# Tuning a minibinder against a bacterial CZB domain protein

The starting design is a 65-residue, three-helix minibinder set against a helical stretch of a bacterial CZB domain-containing protein. All structures and outcomes here are computed, and none comes from a lab measurement.

Target: MDILEKENLLKVLDYENEKVKVGLANIQSNLAESVNINQSALEEFEKIKLDFNDLVHNSQQITDDIANLNLQVNESKKKSDQMETLVKHISGLLKVIVSISDQTNLLALNATIEAARAGEYGKGFAVVANEVKELSKQTKQAAEDITKATSEILNQSSEVSSSMDASKHLCDNVKEVIDTFYEKLIQTSQSNQRSIHRISGTNDRIFMSLAKLDHVLWKVNTYLSVIRKKEIFQFVDYHNCRLGKWYYEGDGKSSFSHLKSYKELEHPHSIVHNATKKVFEHLLQNSSSFTEIEKALIEMENGSDGVFEALDKMLTQKS

Starting binder: MLENLVNLDVKNLSPEEKQERLEEFIKGYNEMVKELFRVGFRALGGKIDEEEAKEEVRRIKEKYA

A model of the two together, with the target as the first chain:
């Protein structure tokens, strides 16, 4: 292959890698957005979990309130029944008063007759007889008016008792409804917990894919730097890339640090970044250092394979 | 006495208090009627005249008011 054919091949490889980089960067942006969306969804489901806790508490309070209402209804029923008994006794006494008034009226009538038979000597007796007659008539009328009022009280007491029976039935129905509602709340809360678990697992997988893609793009940029004979992107050490921040300061530490595979990530991750640093150092030396660049690129690829393997193990062990 | 009976249904009394007042009324009514007839028999026996009987009736009505 002559020098011109080699130069043309490098132009094709440069063009190909640049177009692949743009396509991968587009996917990287989409994955990053998906991680953010899933994190927001997890926060929303955690708020819903708190709402279920409040609903369970409110359901228990309603159950307690219905039990207290039932006790109050029973007490009101008892008081209404006691009122009915006492008013019936009062009605009985009023019947006695009417009977006594009738007997008194007959006595007064007889006394009026005897006063008339006594002539002049009966005039004082007639005053008394007429007064007793008037007393008995007024007493009877008052007792009958009160008897009518007591009959109305009895009807009202009977209506209260019937209303309490209806209220007790309503309490029983509400108790059944709230018990069913409580059962549904528990089932829905458990479904929400399953959704949190599924989205958390999905978010872990999307982040690991994003971390892998970050390092694919890192490698493409390293290869383009070799083709163009210059650093085309800013070097970042393995602590300060997205995966590094996740590992040392972020969710990687909190969520994965208990897994054996977690410790397997650091070494190959450092090799990827340090190998690119070696490539950049050799690009500056401007010597017959291509053998050293090739060796550093092989190291970079071996580190990358180790990173992918460790991330895959971490996903498997957490699941 | 009669006024207490008439007012029984308008007073804010418990059923037990109403029952007690009715029992007291029955006792007082019977005593009042007995006293009125005692005045009447005194008048019939000539111990008091018609005007004295009227005054005694008024006194008894006031006593049992």
């Amino acid at each position: 292959m002559d020098i011109l054919e080699k130069e043309n091949l490098l132009k094709v490889l440069d063009y190909e890698n640049e177009k692949v980089k743009v396509g991968l960067a587009n996917i990287q942006s989409n994955l990053a957005e998906s991680v953010n969306i899933n994190q927001s969804a997890l926060e929303e489901f955690e708020k819903i979990k708190l709402d279920f806790n409040d609903l369970v508490h409110n359901s228990q309070q309603i159950t307690d309130d219905i039990a207290n209402l039932n006790l109050q209804v029973n007490e009101s029923k008892k008081k209404s029944d006691q009122m009915e008994t006492l008013v019936k006794h009062i009605s009985g006494l009023l019947k006695v008063i009417v009977s006594i008034s009738d007997q008194t009226n007959l006595l007064a009538l007889n006394a009026t007759i005897e006063a008339a038979r006594a002539g002049e000597y009966g005039k004082g007796f007639a005053v008394v007889a007429n007064e007793v007659k008037e007393l008995s008539k007024q007493t009877k009328q008052a007792a009958e008016d009160i008897t009518k009022a007591t009959s109305e009280i009895l009807n009202q007491s009977s209506e209260v008792s019937s209303s309490m029976d209806a209220s007790k039935h309503l309490c029983d129905n509400v108790k059944e409804v709230i018990d069913t509602f409580y059962e549904k709340l528990i089932q829905t809360s458990q479904s929400n917990q399953r959704s949190i678990h599924r989205i958390s697992g999905t978010n872990d997988r999307i982040f690991m894919s994003l971390a892998k893609l970050d390092h694919v793009l890192w490698k493409v940029n390293t290869y383009l730097s070799v083709i163009r004979k210059k650093e085309i992107f800013q070097f970042v050490d393995y602590h300060n890339c997205r995966l590094g921040k996740w590992y040392y300061e972020g969710d990687g530490k909190s969520s994965f640090s208990h897994l054996k595979s977690y410790k397997e990530l650091e070494h190959p991750h450092s090799i990827v970044h340090n190998a690119t640093k070696k490539v950049f150092e050799h690009l500056l030396q401007n010597s017959s250092s291509f053998t050293e660049i090739e060796k550093a690129l092989i190291e970079m690829e071996n580190g990358s394979d180790g990173v992918f393997e460790a991330l895959d193990k971490m996903l498997t062990q957490k699941s | 006495m009669l006024e207490n009976l008439v007012n029984l249904d308008v007073k804010n009394l418990s059923p037990e208090e109403k029952q007690e007042r009715l029992e007291e009324f029955i006792k007082g009514y019977n005593e009042m009627v007995k006293e009125l007839f005692r005045v009447g028999f005194r008048a019939l026996g000539g111990k008091i005249d018609e005007e004295e009987a009227k005054e005694e009736v008024r006194r008894i009505k006031e006593k049992y008011a």

The binder's long second helix follows a largely hydrophobic strip of the target, from M83 and L86 past I97 to F125. Helix 1 and the following loop rest against target residues Q138 to A149, while helix 3 reaches across to K123 through E131. Each round tests one swap on the baseline, the best design so far.

## Round 1: V6I

V6I is expected to strengthen the complex. In helix 1, valine only grazes the target's A142, and isoleucine does the same. The contacts don't explain the gain, though isoleucine's somewhat better fit to a helix may help. I6 joins the baseline.

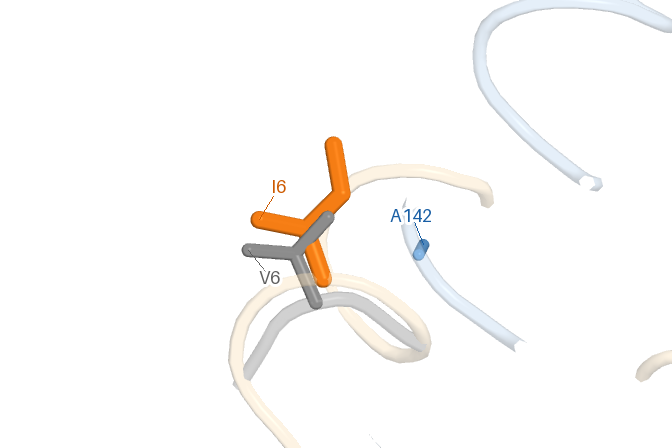
V6I beside target A142, with the old side chain in gray, the new one in orange and the target in blue. These views use one predicted model apiece and draw its polar contacts as dashes; the text goes by what most predictions agree on, which may be fewer bonds.

## Round 2: L8M

With L8M, the target is predicted to be held much more weakly. This loop residue lies against the target's I146 either way. Branched leucine may steady the loop better than flexible methionine, but the contact itself reveals no cause. L8 stays.

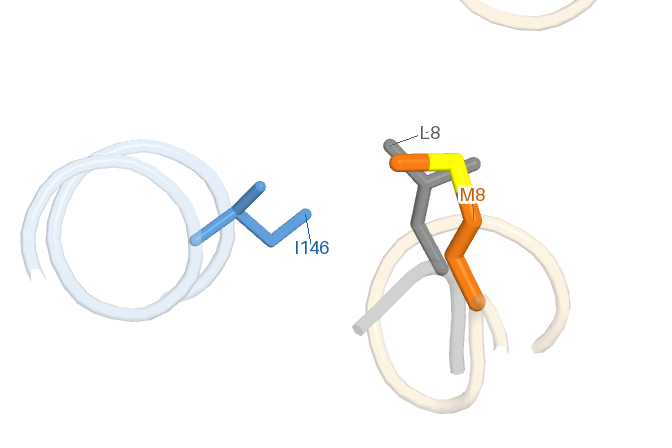
L8M next to target I146.

## Round 3: E23P

If the binder takes E23P, the modelled complex forms far less readily. Glutamate rests on the target's L93, whereas the variant finds no reliable placement. Proline cannot donate a backbone hydrogen bond, so it probably disrupts helix 2. E23 is kept.

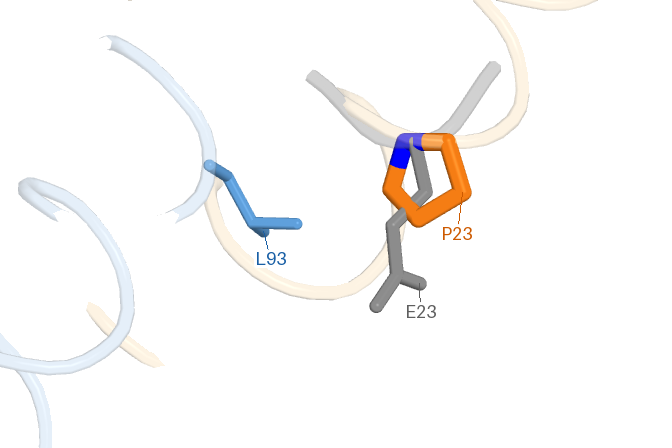
E23P near target L93.

## Round 4: L2M

L2M is expected to weaken the complex sharply. Leucine sits against the target's Q138 and T139 at the start of helix 1; with methionine, the binder's position becomes uncertain. A longer, unbranched chain may suit this spot poorly. The baseline keeps L2.

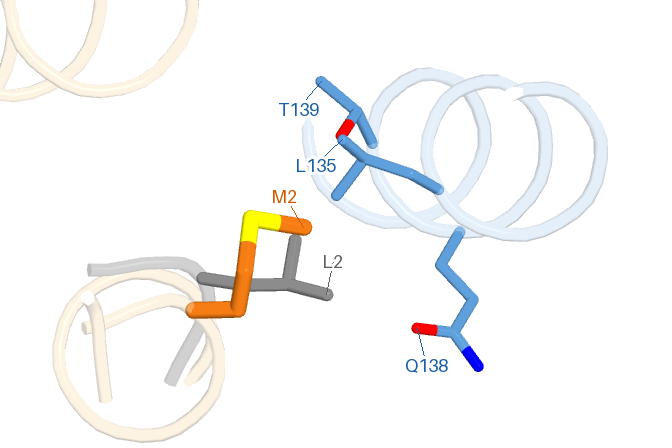
L2M with target L135, Q138 and T139.

## Round 5: K61A

Should K61A be adopted, the predicted hold on the target is far weaker. The helix 3 lysine lies against the target's E131 and forms a salt bridge with it. Alanine has neither the reach nor the charge, and no dependable binding mode emerges, suggesting that this pairing anchors the helix. K61 remains.

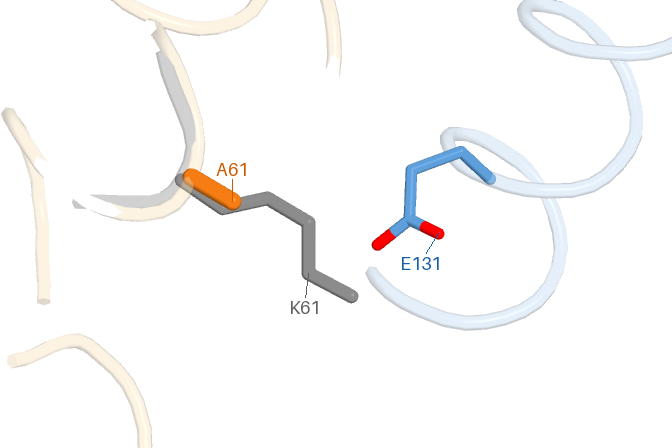
K61A near target E131, with the variant laid onto the earlier design's pose.

## Round 6: V57Y

After V57Y, the complex is predicted to form less readily. Valine contacts the target's E131, but the variant binds in a different pose, with tyrosine against target residues V12, L13 and E16. The ring may be too bulky for the original arrangement. The swap is dropped.

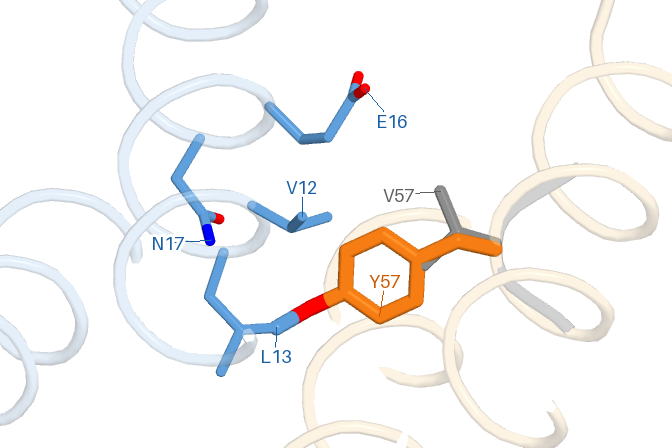
V57Y with target V12, L13, E16 and N17, the old binder laid onto the new pose.

## Round 7: E50I

E50I is expected to loosen the complex. In helix 3, glutamate touches the target's K123. Isoleucine keeps that contact and adds G124 and V127, but the binder's A53 loses G124. The added packing may not repay that shift, or the loss of a negative charge near a lysine. E50 stays.

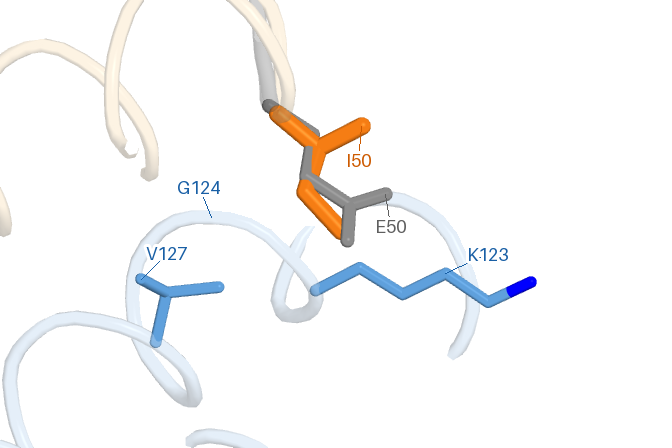
E50I against target K123, G124 and V127.

## Round 8: Y29F

With Y29F, the modelled grip on the target is much weaker. Midway along helix 2, tyrosine nestles among the target's I100, T104, L135 and T139 and hydrogen-bonds to T104. Phenylalanine lacks only the hydroxyl, yet the binder no longer docks convincingly, which points to that bond as important. Y29 is retained.

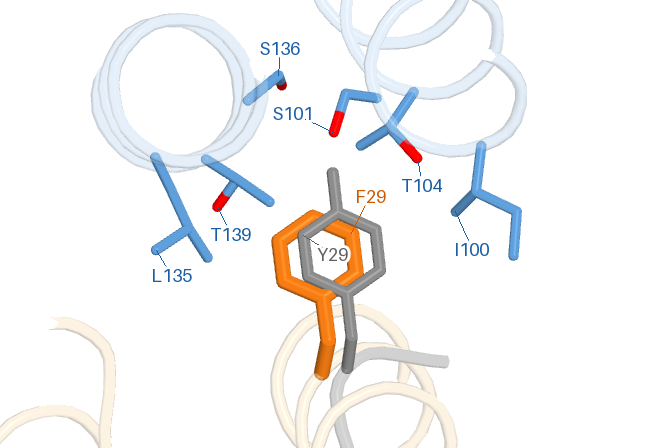
Y29F among target I100, S101, T104, L135, S136 and T139.

## Round 9: Y29K

If the binder takes Y29K, the complex is predicted to form far less readily, again without a trustworthy pose. Lysine gives up both the ring and the hydroxyl that meets the target's T104. Its charge would probably also be costly between target I100 and L135. The baseline is unchanged.

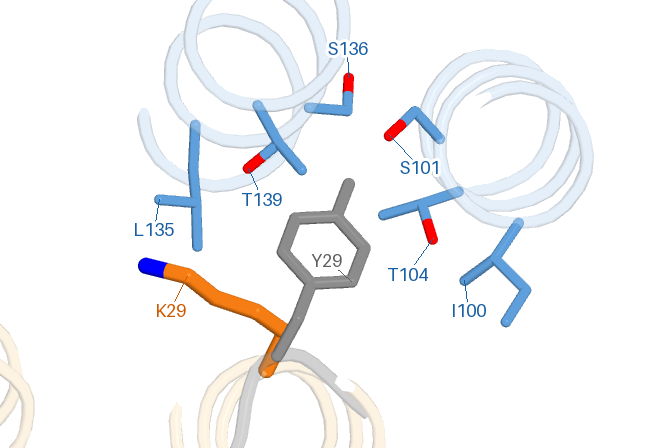
Y29K among target I100, S101, T104, L135, S136 and T139.

## Round 10: L44I

L44I is expected to weaken the complex greatly. Leucine meets the target's F125 at the far end of helix 2, and isoleucine leaves the docking unresolved. The two are isomers, so shape is the likely issue: branching nearer the backbone may spoil the fit against the ring. L44 stays.

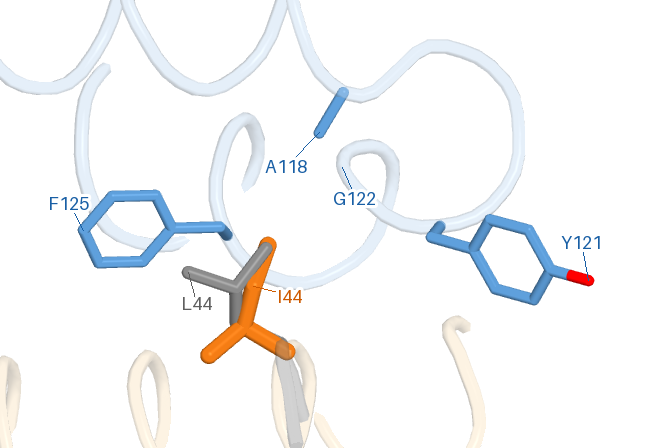
L44I with target A118, Y121, G122 and F125.

## Round 11: E23D

Should E23D be adopted, the computed hold on the target is much weaker, with no settled placement. Aspartate keeps the charge but has less carbon chain to lay on the target's L93. Like proline, it is also a poorer helix former than glutamate, which could account for both results. E23 remains.

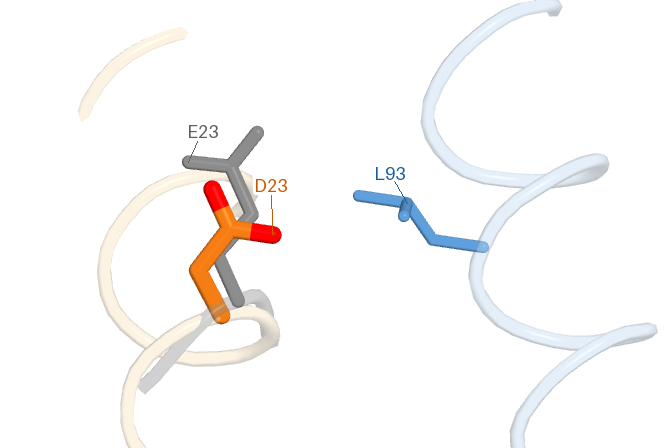
E23D near target L93.

## Round 12: Q19I

After Q19I, the modelled complex forms more readily. In the baseline, this helix 2 glutamine touches the target's H89 and L93. Isoleucine keeps both and adds I90, which the binder's K18 now reaches too. A nonpolar side chain plausibly suits this greasy patch better than an amide. I19 is carried forward with I6.

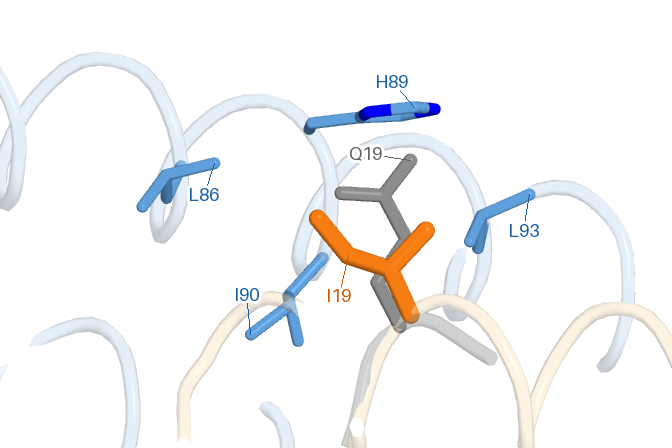
Q19I against target L86, H89, I90 and L93.

## Round 13: N30H

N30H is expected to weaken the complex. Asparagine, on helix 2, just brushes the target's I100, while histidine makes no lasting contact with the target. So little contact is lost that the cause is unclear, though the ring may fit awkwardly. N30 is kept.

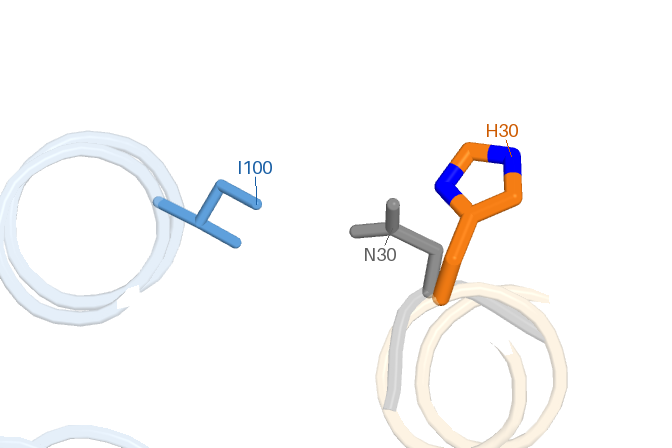
N30H near target I100.

## Round 14: L2V

With L2V, the target is predicted to be held about as tightly. Valine keeps the target's Q138 but lets go of T139, and the binder's L8 loses I146. This position seems to accept a shorter branched residue more easily than methionine. With no clear gain, L2 stays.

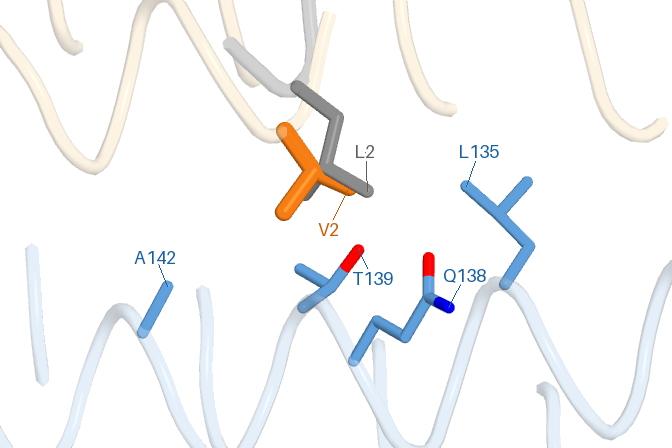
L2V with target L135, Q138, T139 and A142.

## Round 15: N30F

If the binder takes N30F, the complex is predicted to form much less readily. Phenylalanine settles against the target's I100, which asparagine only skims, but the binder's L22 loses target L94. Together with histidine, this suggests that a ring here interferes with how helix 2 sits. The swap is discarded.

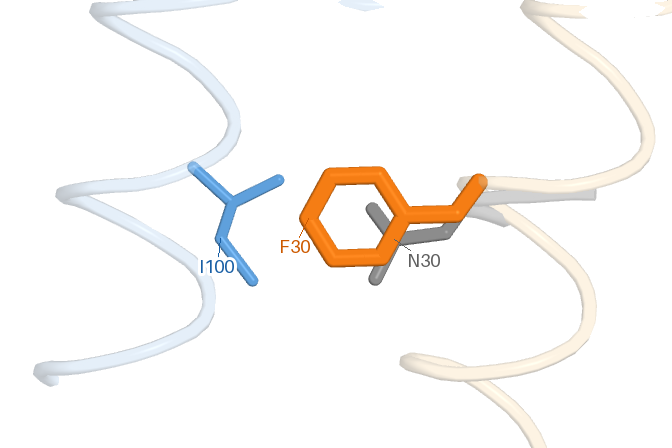
N30F against target I100.

## Round 16: K18T

K18T is expected to strengthen the complex. Lysine and threonine both touch the target's I90 from helix 2, so the contact changes lie elsewhere. In the binder's loop, V10 gains target A149 and I153, and K11 forms a salt bridge with E152. Meanwhile, binder residues E16 and L22 lose L86 and I90, respectively. The smaller, uncharged side chain may let the loop settle closer. T18 joins the baseline.

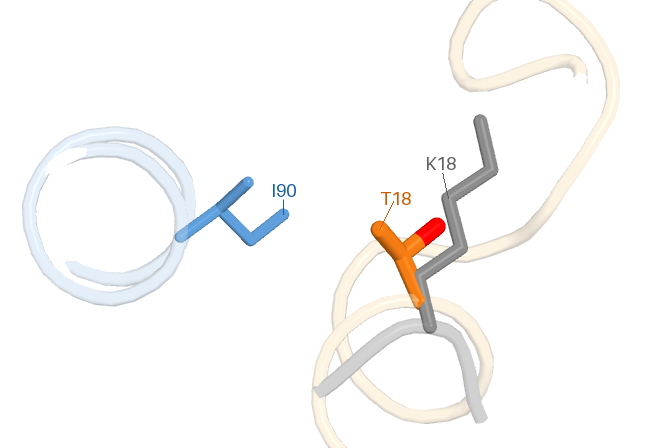
K18T beside target I90.

## What this target wants

The best design is V6I/K18T/Q19I. It is predicted to bind much better than the start, with a confidently modelled interface.

Final binder: MLENLINLDVKNLSPEETIERLEEFIKGYNEMVKELFRVGFRALGGKIDEEEAKEEVRRIKEKYA

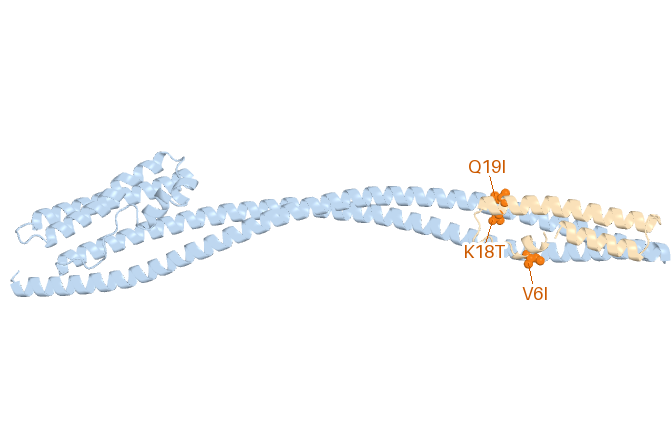
The final complex, with the target in pale blue, the binder in pale orange and the changed side chains as orange spheres.

The predictions favor a long, intact helix 2 laid along the target's hydrophobic strip. They want tyrosine at binder position 29, hydroxyl included, for target T104, and leucine at 44 for F125. Near target I90 and L93, they prefer nonpolar isoleucine at 19, compact threonine at 18 and helix-friendly glutamate at 23. The binder's L22, F25, I26, L36, F37 and F41 supply further packing, though none was varied.

On the flanks, the predictions favor leucine or valine at binder position 2, isoleucine at 6, leucine at 8 and a small side chain like valine at 57. Charges pair up here too: binder K61 with target E131, K11 with E152, and E50 lying beside K123.

The swaps to avoid, by these predictions, are methionine at 2 or 8, proline or aspartate at 23, rings at 30 or 57, and removal of the charge at 50 or 61. Even near-identical replacements at 29 and 44 are costly, and extra contact at one position is no guarantee of a better design.